# Antibody side-chain swaps against a PemK/MazF family toxin

The target was a type II toxin-antitoxin system PemK/MazF family toxin from a Candidatus Pacearchaeota archaeon, or possibly one domain of it.

Target sequence: MKKEYHKGEVIISHFPFSNLKSSIKRPAVVIANLKGEDLILCQITSKSHISDPYQINLGINDFSEGGLKRESFIKPSIIFTIRKSLILYYAGKVSEKKIKEVEEKICEIICG

Starting antibody Fv, numbered sequentially along each chain: VH: EVQLLESGGGLVQPGGSLRLSCAASGFTLRNYATSWVRQAPGKGLEWVSAISKGDGSTYYADSVKGRFTISRDNSKNTLYLQMNSLRAEDTAVYYCAKLNFDDGYWGQGTLVTVSS VL: DIQMTQSPSSLSASVGDRVTITCRASQSIGTPVNWYQQKPGKAPKLLIYAFDELQSGVPSRFSGSGSGTDFTLTISSLQPEDFATYYCQQFEGGYISTFGQGTKVEIK

Predicted structure:
Amino acid sequence: MKKEYHKGEVIISHFPFSNLKSSIKRPAVVIANLKGEDLILCQITSKSHISDPYQINLGINDFSEGGLKRESFIKPSIIFTIRKSLILYYAGKVSEKKIKEVEEKICEIICG
Amino acid sequence: EVQLLESGGGLVQPGGSLRLSCAASGFTLRNYATSWVRQAPGKGLEWVSAISKGDGSTYYADSVKGRFTISRDNSKNTLYLQMNSLRAEDTAVYYCAKLNFDDGYWGQGTLVTVSS
Amino acid sequence: DIQMTQSPSSLSASVGDRVTITCRASQSIGTPVNWYQQKPGKAPKLLIYAFDELQSGVPSRFSGSGSGTDFTLTISSLQPEDFATYYCQQFEGGYISTFGQGTKVEIK
């Protein structure tokens, strides 16, 4: 298990918001470490939703390390906290430009 | 279709130099990590070097650090390994490989023999 | 740096046998583990990526499992074309690869 996770890193995990989650692996980008063993994440999906004005494109050129097989979208409107022990593996890191874009979109949602 | 085609292997004396090339097709080198992995006759796989996607940071096994240099030419979609100060223990088949978290494609290999 | 130790180093088996190959990392680092098959004179071929994901075109008799430091490749019913050498591989960071020493699977 990776001991430290940093902002902008992409992880794969089972997410606990449904009774079927042990069979569903999903990517997410790390937004923050909390004190203790918890992380704040934004969801990543392979599906674009025209009704989500906040989604952010995530392509192969947006990763400084690693990547995802499919063209994807970061969803700043879908933020959650998980325990580090639920992380299955590290899948990559987005560029500094991309993580700033995500942070700005989150601030737009929360502050605006 | 991902393809990796190595060239530049051959017979060289100890202390000599060779430059290996790997022509990549079916993907853009700068978007993926690419690596050199070698296999001495009758032995297992030994990672040698990698170059990162994007900024092109380079990584080397301790056994080759300071003697080998990985590089790429994005305009030719070609990976290189410059091998200097060659030793008998560098004798191996050298594979060019696209090794990323979710894939592993390999070329056919090129033989480097370091012998008097 | 991590070290990957495979066991066994070699094994003999008959067609139809269940074969299990293990790989142990010297420490848990939480990066993907991949498995490769290599036949004499050929380049390695990816079988399993990210611990347990089956590569496209690989028969379903191959499976991967494990977490932490202990990883397993299983062949549920060995076929004649499966006699080969198998390697585990783990990434250190995003780019450094460490291979196990290999497991040769031979016909009994």

All structures and binding effects described here were computed, not measured.

## 1. Heavy Lys53Tyr and Phe101Lys

Heavy Lys53, in CDR-H2, hydrogen-bonded to the backbone of target Ile60, Phe63 and Gly66. Heavy Phe101, in CDR-H3, rested against target Tyr90 and Ala91.

The variant ranked far worse than its parent, the starting design, and could not be placed reliably. Losing an amine suited to backbone carbonyls could explain this, as could putting a charge in a hydrophobic contact.

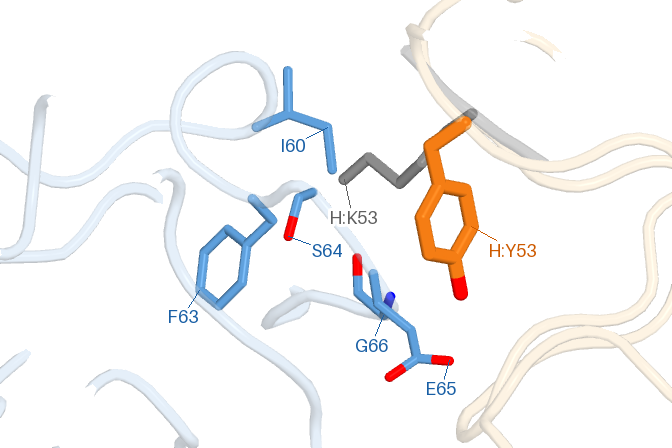
Heavy Lys53Tyr overlaid on the parent's pose near target Ile60 and Phe63 to Gly66, with the old side chain gray, the new one orange and target residues blue. Only one of the repeated predictions is pictured each time, with dashes for its possible hydrogen bonds; the discussion ignores those that don't recur across predictions.

## 2. Heavy Tyr32Met and Asp102Arg

Heavy Tyr32, in CDR-H1, leaned on helical target Ile60, while heavy Asp102 lay against target Lys69.

Predicted binding was greatly reduced, and no dependable pose emerged. Arginine may have been repelled by Lys69, though the lost tyrosine ring could also have mattered.

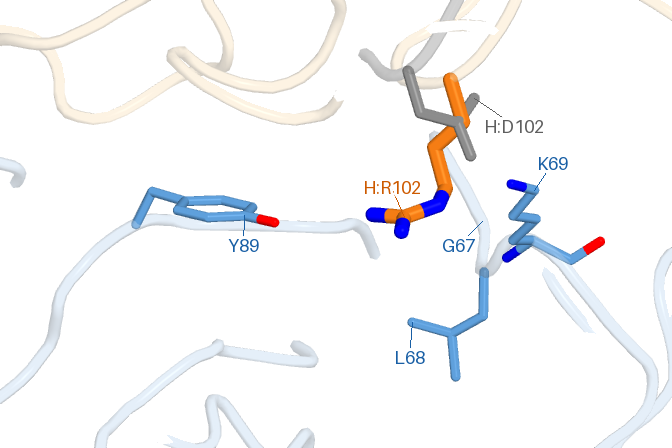
Heavy Asp102Arg near target Gly67, Leu68, Lys69 and Tyr89.

## 3. Light Phe51Val

Light Phe51, in CDR-L2, sat against Tyr89 on a target strand.

This swap was expected to hurt, and it left the pose uncertain. Valine was probably too short to replace a broad ring against the tyrosine.

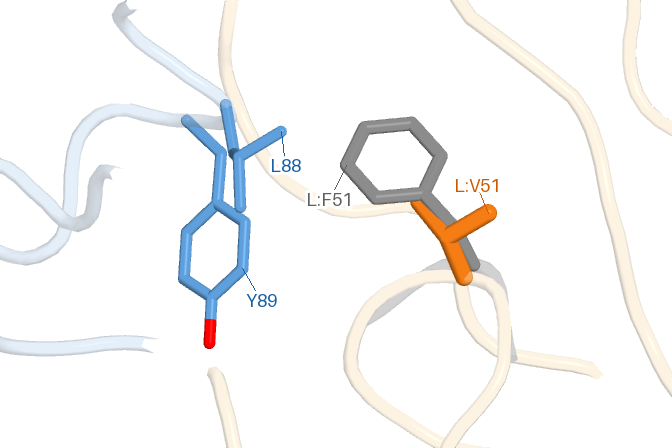
Light Phe51Val beside target Leu88 and Tyr89.

## 4. Heavy Phe101Glu and light Gly30Tyr

Heavy Phe101 covered target Tyr90 and Ala91. Light Gly30, in CDR-L1, shared a backbone-to-backbone hydrogen bond with that same Tyr90.

The result was a much poorer predicted binder without a trustworthy pose. Glutamate plausibly suited the hydrophobic patch badly, but its effect could not be separated from the new tyrosine's.

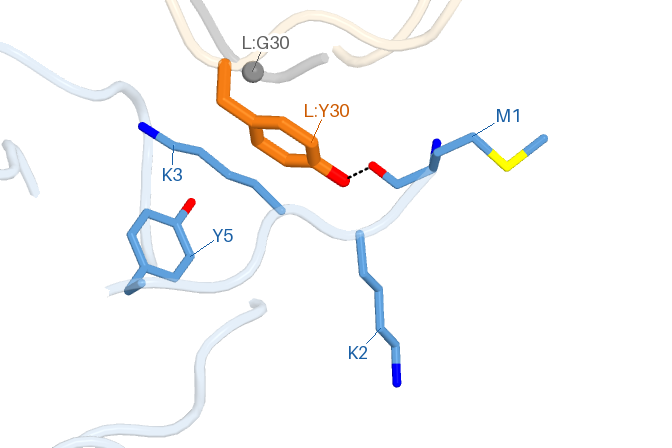
Light Gly30Tyr near target Met1, Lys2, Lys3 and Tyr5.

## 5. Heavy Asp102Phe

Heavy Asp102 touched the target's loop at Lys69.

Predicted binding improved greatly, and this variant became the parent sequence. Phe102 spread across target Gly67, Leu68 and Lys69. Aspartate might seem the natural partner for lysine, but the loop's backbone and the lysine's hydrocarbon stem apparently offered more to a flat, nonpolar ring.

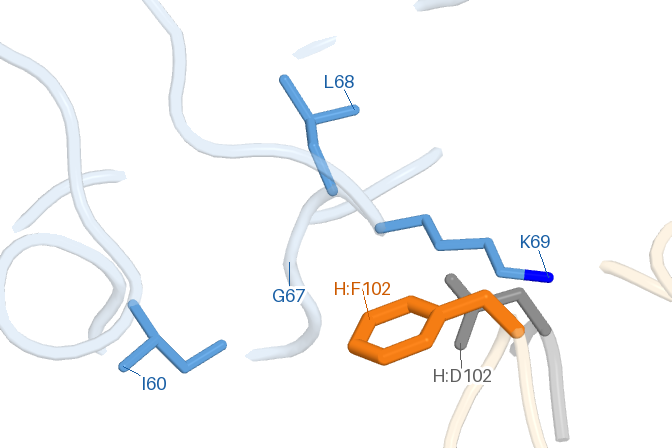
Heavy Asp102Phe with target Ile60, Gly67, Leu68 and Lys69.

## 6. Light Ile29Phe and Tyr95His

Light Ile29 only grazed target Met1 and Lys2. Light Tyr95, in CDR-L3, lay against target Glu65 and hydrogen-bonded to the backbone of Ser64.

The variant ranked about level with the parent and was not kept. Phe29 remained peripheral, and His95 held the Glu65 contact without the Ser64 bond, suggesting that this bond contributed little.

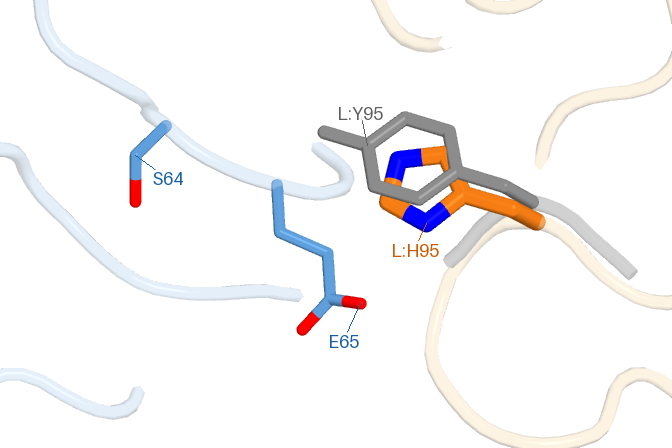
Light Tyr95His beside target Ser64 and Glu65.

## 7. Heavy Phe102Asp and light Ser28His

Heavy Phe102 spanned target Gly67 to Lys69, and light Ser28 hydrogen-bonded to the backbone of target Met1.

Together the swaps reduced predicted binding. Asp102 touched Lys69 and made a backbone hydrogen bond to it, but no longer covered Gly67 or Leu68. His28 merely brushed Met1, and heavy Phe101 lost a contact with target Gly66. Given variant 5, removing the ring likely explained at least part of the decline.

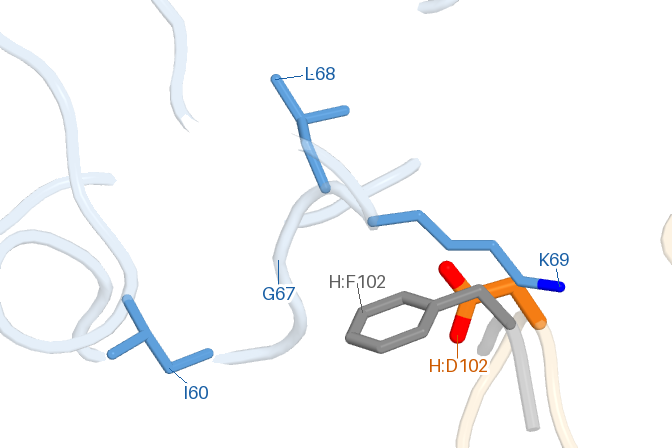
Heavy Phe102Asp with target Ile60, Gly67, Leu68 and Lys69.

## 8. Heavy Lys53Arg and light Asp52Glu

Heavy Lys53 bonded to the backbone of target Ile60, Phe63 and Gly66, while light Asp52 formed a salt bridge with target Lys25.

Although both swaps preserved charge, the variant ranked far worse. Glu52 kept the salt bridge, but Arg53 lost the Phe63 bond, and light Gly94 lost its backbone bond to target Glu65. Arginine's wide, flat tip may have fitted less neatly than lysine's compact amine.

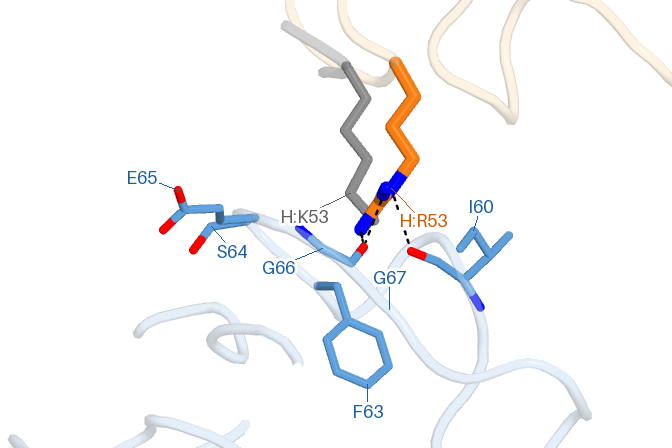
Heavy Lys53Arg near target Ile60 and Phe63 to Gly67.

## 9. Heavy Phe101Glu and Phe102Leu

These neighboring heavy-chain rings covered target Gly66, Tyr90 and Ala91 (Phe101) and Gly67 to Lys69 (Phe102).

Replacing both was expected to hurt badly, and the complex could not be modelled with confidence. Every charged replacement at 101 had now accompanied a steep drop, though always alongside another swap.

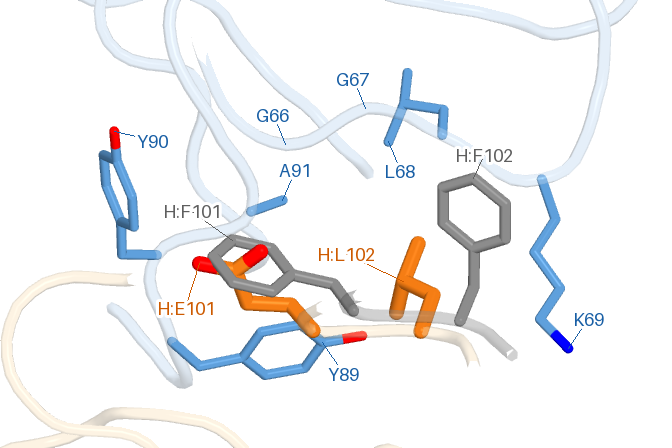
Heavy Phe101Glu and Phe102Leu with target Gly66 to Lys69 and Tyr89 to Ala91.

## 10. Heavy Asn31Ser and light Gly30Arg

Heavy Asn31 rested on target Ile60. Light Gly30 held target Tyr90 through its backbone alone.

This was a better predicted binder, and both swaps entered the parent sequence. Ser31 hydrogen-bonded to target Asn61. Arg30 kept the Tyr90 bond, lay along target Lys3, Tyr5 and Tyr90, bonded to the backbone of Glu4 and formed a salt bridge with Glu9. Heavy Lys53 lost some packing against target Phe63.

Arginine's long stem and charged tip seemed well matched to this aromatic and acidic site, but neither swap was tested alone.

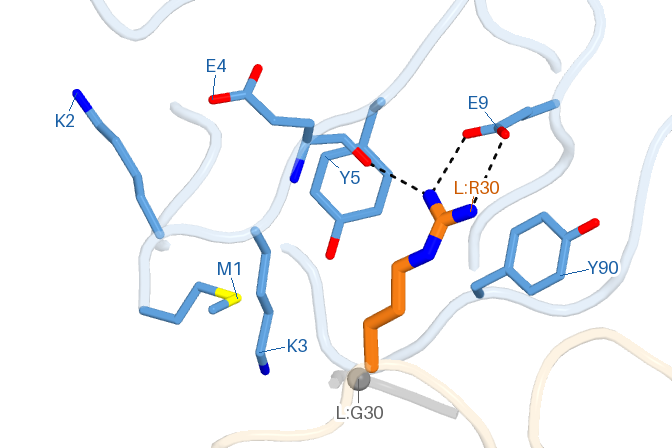
Light Gly30Arg among target Lys3, Glu4, Tyr5, Glu9 and Tyr90.

## 11. Heavy Lys53Arg and light Tyr95Val

Heavy Lys53 still bonded to the backbone of target Ile60, Phe63 and Gly66. Light Tyr95 contacted target Ser64 and Glu65.

The variant ranked worse. This time Arg53 gave up the Ile60 bond, and Val95 made no lasting target contact. Arginine again seemed unable to reproduce lysine's bonding, although valine's short reach may have contributed.

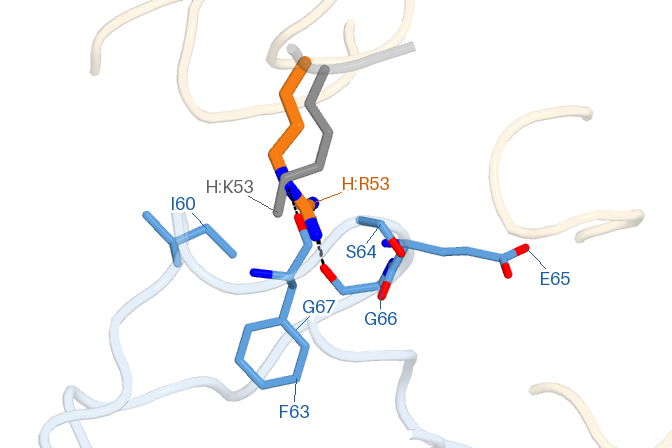
Heavy Lys53Arg alongside target Ile60 and Phe63 to Gly67.

## 12. Heavy Phe101Tyr and light Tyr95Gln

Heavy Phe101 lay over target Gly66, Tyr90 and Ala91, and light Tyr95 met target Ser64 and Glu65.

Predicted binding was essentially unchanged, so the parent stayed. Tyr101 preserved the ring's contacts and added a hydrogen bond to Glu65, which Gln95 hardly reached. A gain may have offset a loss, or both may have been minor.

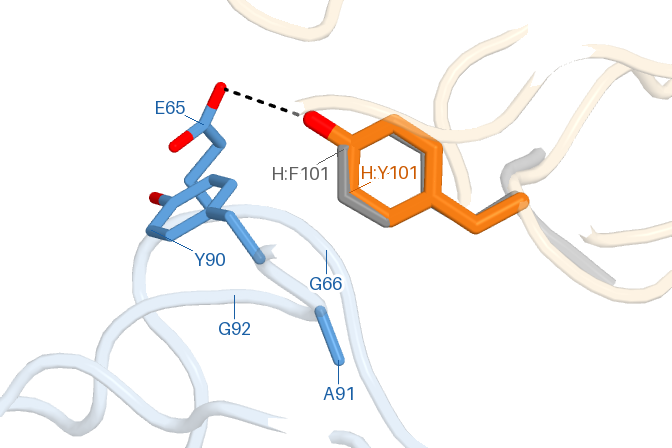
Heavy Phe101Tyr with target Glu65, Gly66, Tyr90 and Ala91.

## 13. Light Gly94Gln

Light Gly94, in CDR-L3, made a backbone hydrogen bond to target Glu65.

The swap produced a poorer predicted binder. Gln94 leaned on Glu65 without that bond, light Tyr95 lost its bond to target Ser64, and heavy Phe101 slipped off target Gly66. A long side chain may have crowded this spot.

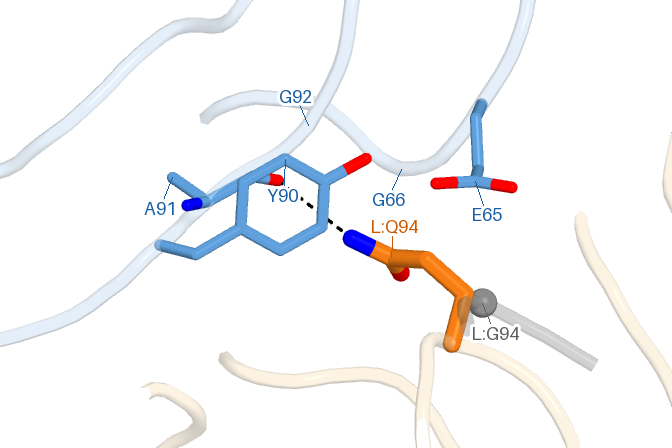
Light Gly94Gln near target Glu65, Gly66 and Tyr90 to Gly92.

## 14. Light Tyr95Trp

Light Tyr95 lay against target Glu65, bonding to the backbone of Ser64.

Tryptophan was expected neither to help nor to hurt, and was not adopted. Like histidine, it kept only the Glu65 contact, which supported the idea that the Ser64 bond was dispensable.

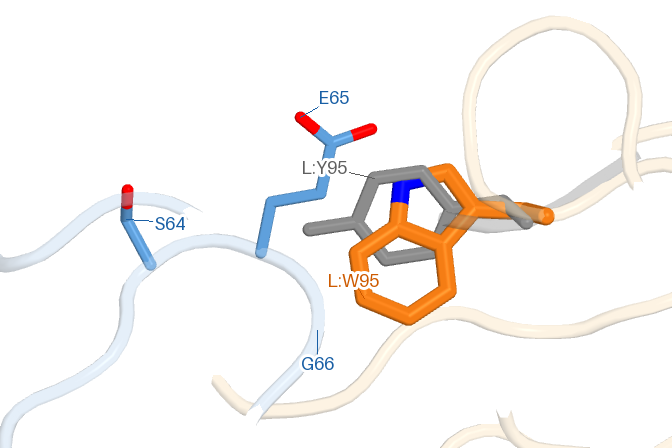
Light Tyr95Trp beside target Ser64, Glu65 and Gly66.

## 15. Heavy Tyr32Asp and light Thr31Ser

Heavy Tyr32 pressed against target Ile60, whereas light Thr31 only skimmed target Tyr90.

Predicted binding was reduced. Asp32 scarcely reached Ile60, and light Ser31 stayed marginal. Also lost were heavy Ser31's bond to target Asn61, heavy Lys53's bond to Ile60 and light Arg30's contact with target Lys3. A short, charged side chain was probably a poor cover for isoleucine, though the swaps were not separated.

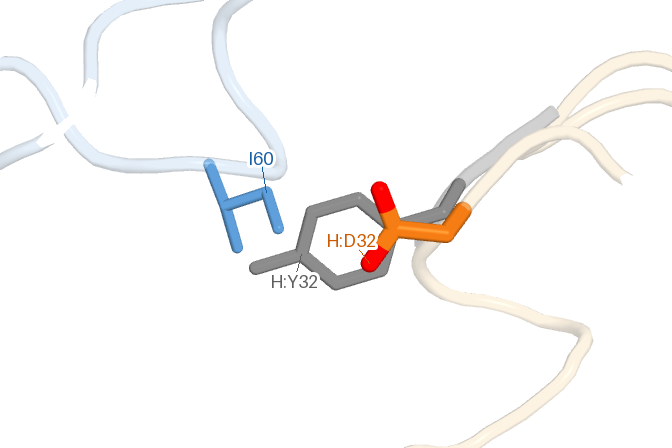
Heavy Tyr32Asp beside target Ile60.

## 16. Light Ile29Leu

Light Ile29 made only glancing contact with target Lys3.

The variant ranked about the same, leaving the parent in place. Leu29 gained a backbone hydrogen bond to Lys3, which apparently counted for little.

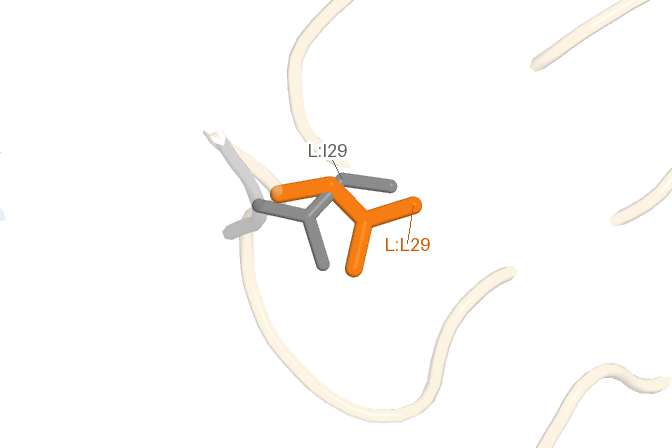
Light Ile29Leu, with no target residue close enough to be drawn.

## 17. Light Ile29Ser and Gly94Ala

Light Ile29 sat at the fringe near target Lys3, and light Gly94 bonded through its backbone to target Glu65.

Predicted binding improved, and both swaps were carried into the parent sequence. Ser29 made a backbone bond to Lys3, and Ala94 traded its bond to Glu65 for packing. Heavy Phe101's contact with target Gly66 and light Tyr95's bond to target Ser64 disappeared.

The contacts did not explain the gain, since similar changes had been neutral in variant 16 and unfavorable in variant 13. Perhaps a methyl group fitted where glutamine was too large.

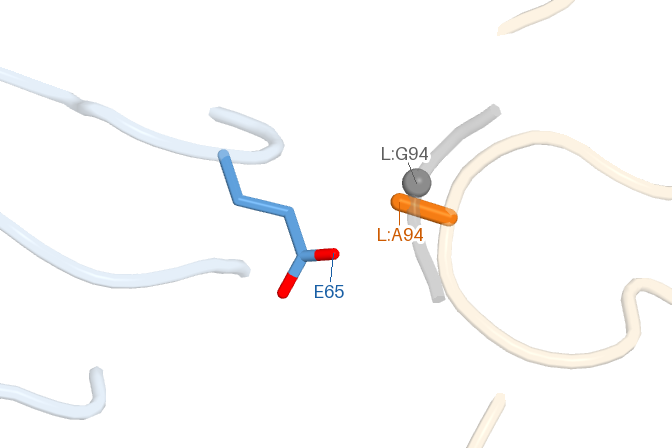
Light Gly94Ala beside target Glu65.

## 18. Heavy Phe101Leu and light Pro32Met

Heavy Phe101 rested on target Tyr90 and Ala91, and light Pro32, in CDR-L1, on target Tyr89.

This variant ranked far worse. Both new residues touched the same partners, so the contacts offered no explanation. Leucine may have covered the strand less well than a ring, or the loop may have needed proline's rigidity.

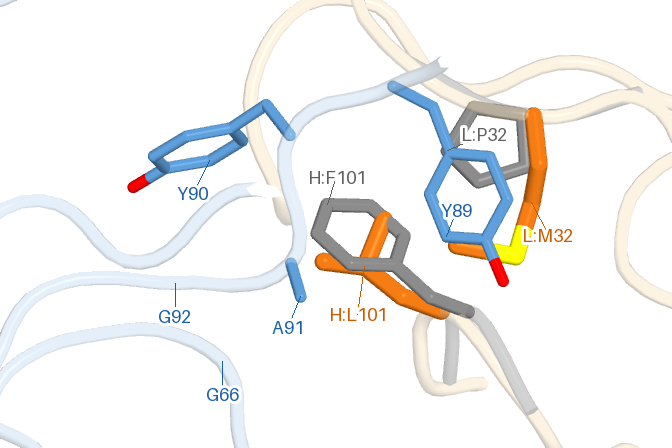
Heavy Phe101Leu and light Pro32Met near target Gly66 and Tyr89 to Gly92.

## What this target wants from a binder

The best design was variant 17, which carried heavy Asn31Ser and Asp102Phe with light Ile29Ser, Gly30Arg and Gly94Ala. It was a far better predicted binder than the start, with a confidently modelled interface.

Final sequence: VH: EVQLLESGGGLVQPGGSLRLSCAASGFTLRSYATSWVRQAPGKGLEWVSAISKGDGSTYYADSVKGRFTISRDNSKNTLYLQMNSLRAEDTAVYYCAKLNFFDGYWGQGTLVTVSS VL: DIQMTQSPSSLSASVGDRVTITCRASQSSRTPVNWYQQKPGKAPKLLIYAFDELQSGVPSRFSGSGSGTDFTLTISSLQPEDFATYYCQQFEGAYISTFGQGTKVEIK

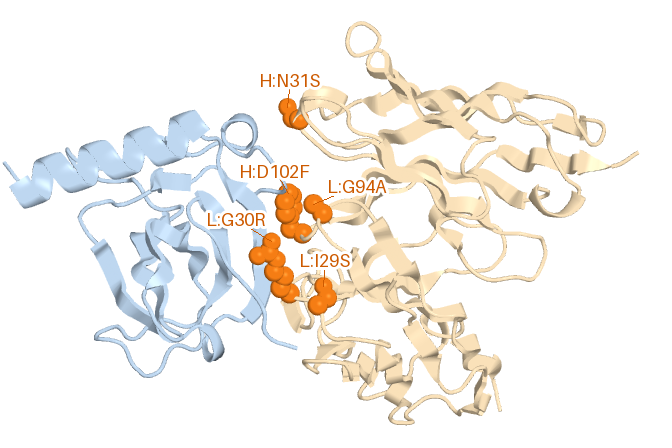
The final complex, with the target pale blue, the binder pale orange and side chains that differ from the start as orange spheres.

The predictions favored aromatic rings at heavy 102 against target Gly67 to Lys69, and at light 51 against Tyr89. Single swaps supported both. Paired swaps also pointed to rings at heavy 101, over target Tyr90 and Ala91, and at heavy 32, over Ile60.

The favored polar anchors were heavy Lys53 for the backbone of target Ile60, Phe63 and Gly66, and light Arg30 for target Glu9 and its surroundings, introduced together with heavy Ser31 at target Asn61. Light Asp52 and Glu53 paired with target Lys25, although the need for those charges was never tested. Near target Glu65, the predictions preferred a small residue at light 94 and tolerated several rings at light 95. Light 29 accepted varied side chains.

The predictions argued against valine at light 51, glutamine at light 94 and aspartate at heavy 102. With less certainty, because the swaps came in pairs, they also discouraged other charges at heavy 32, 101 or 102, replacing heavy Lys53 even with arginine, and giving up heavy Phe101 and light Pro32 for flexible aliphatic side chains.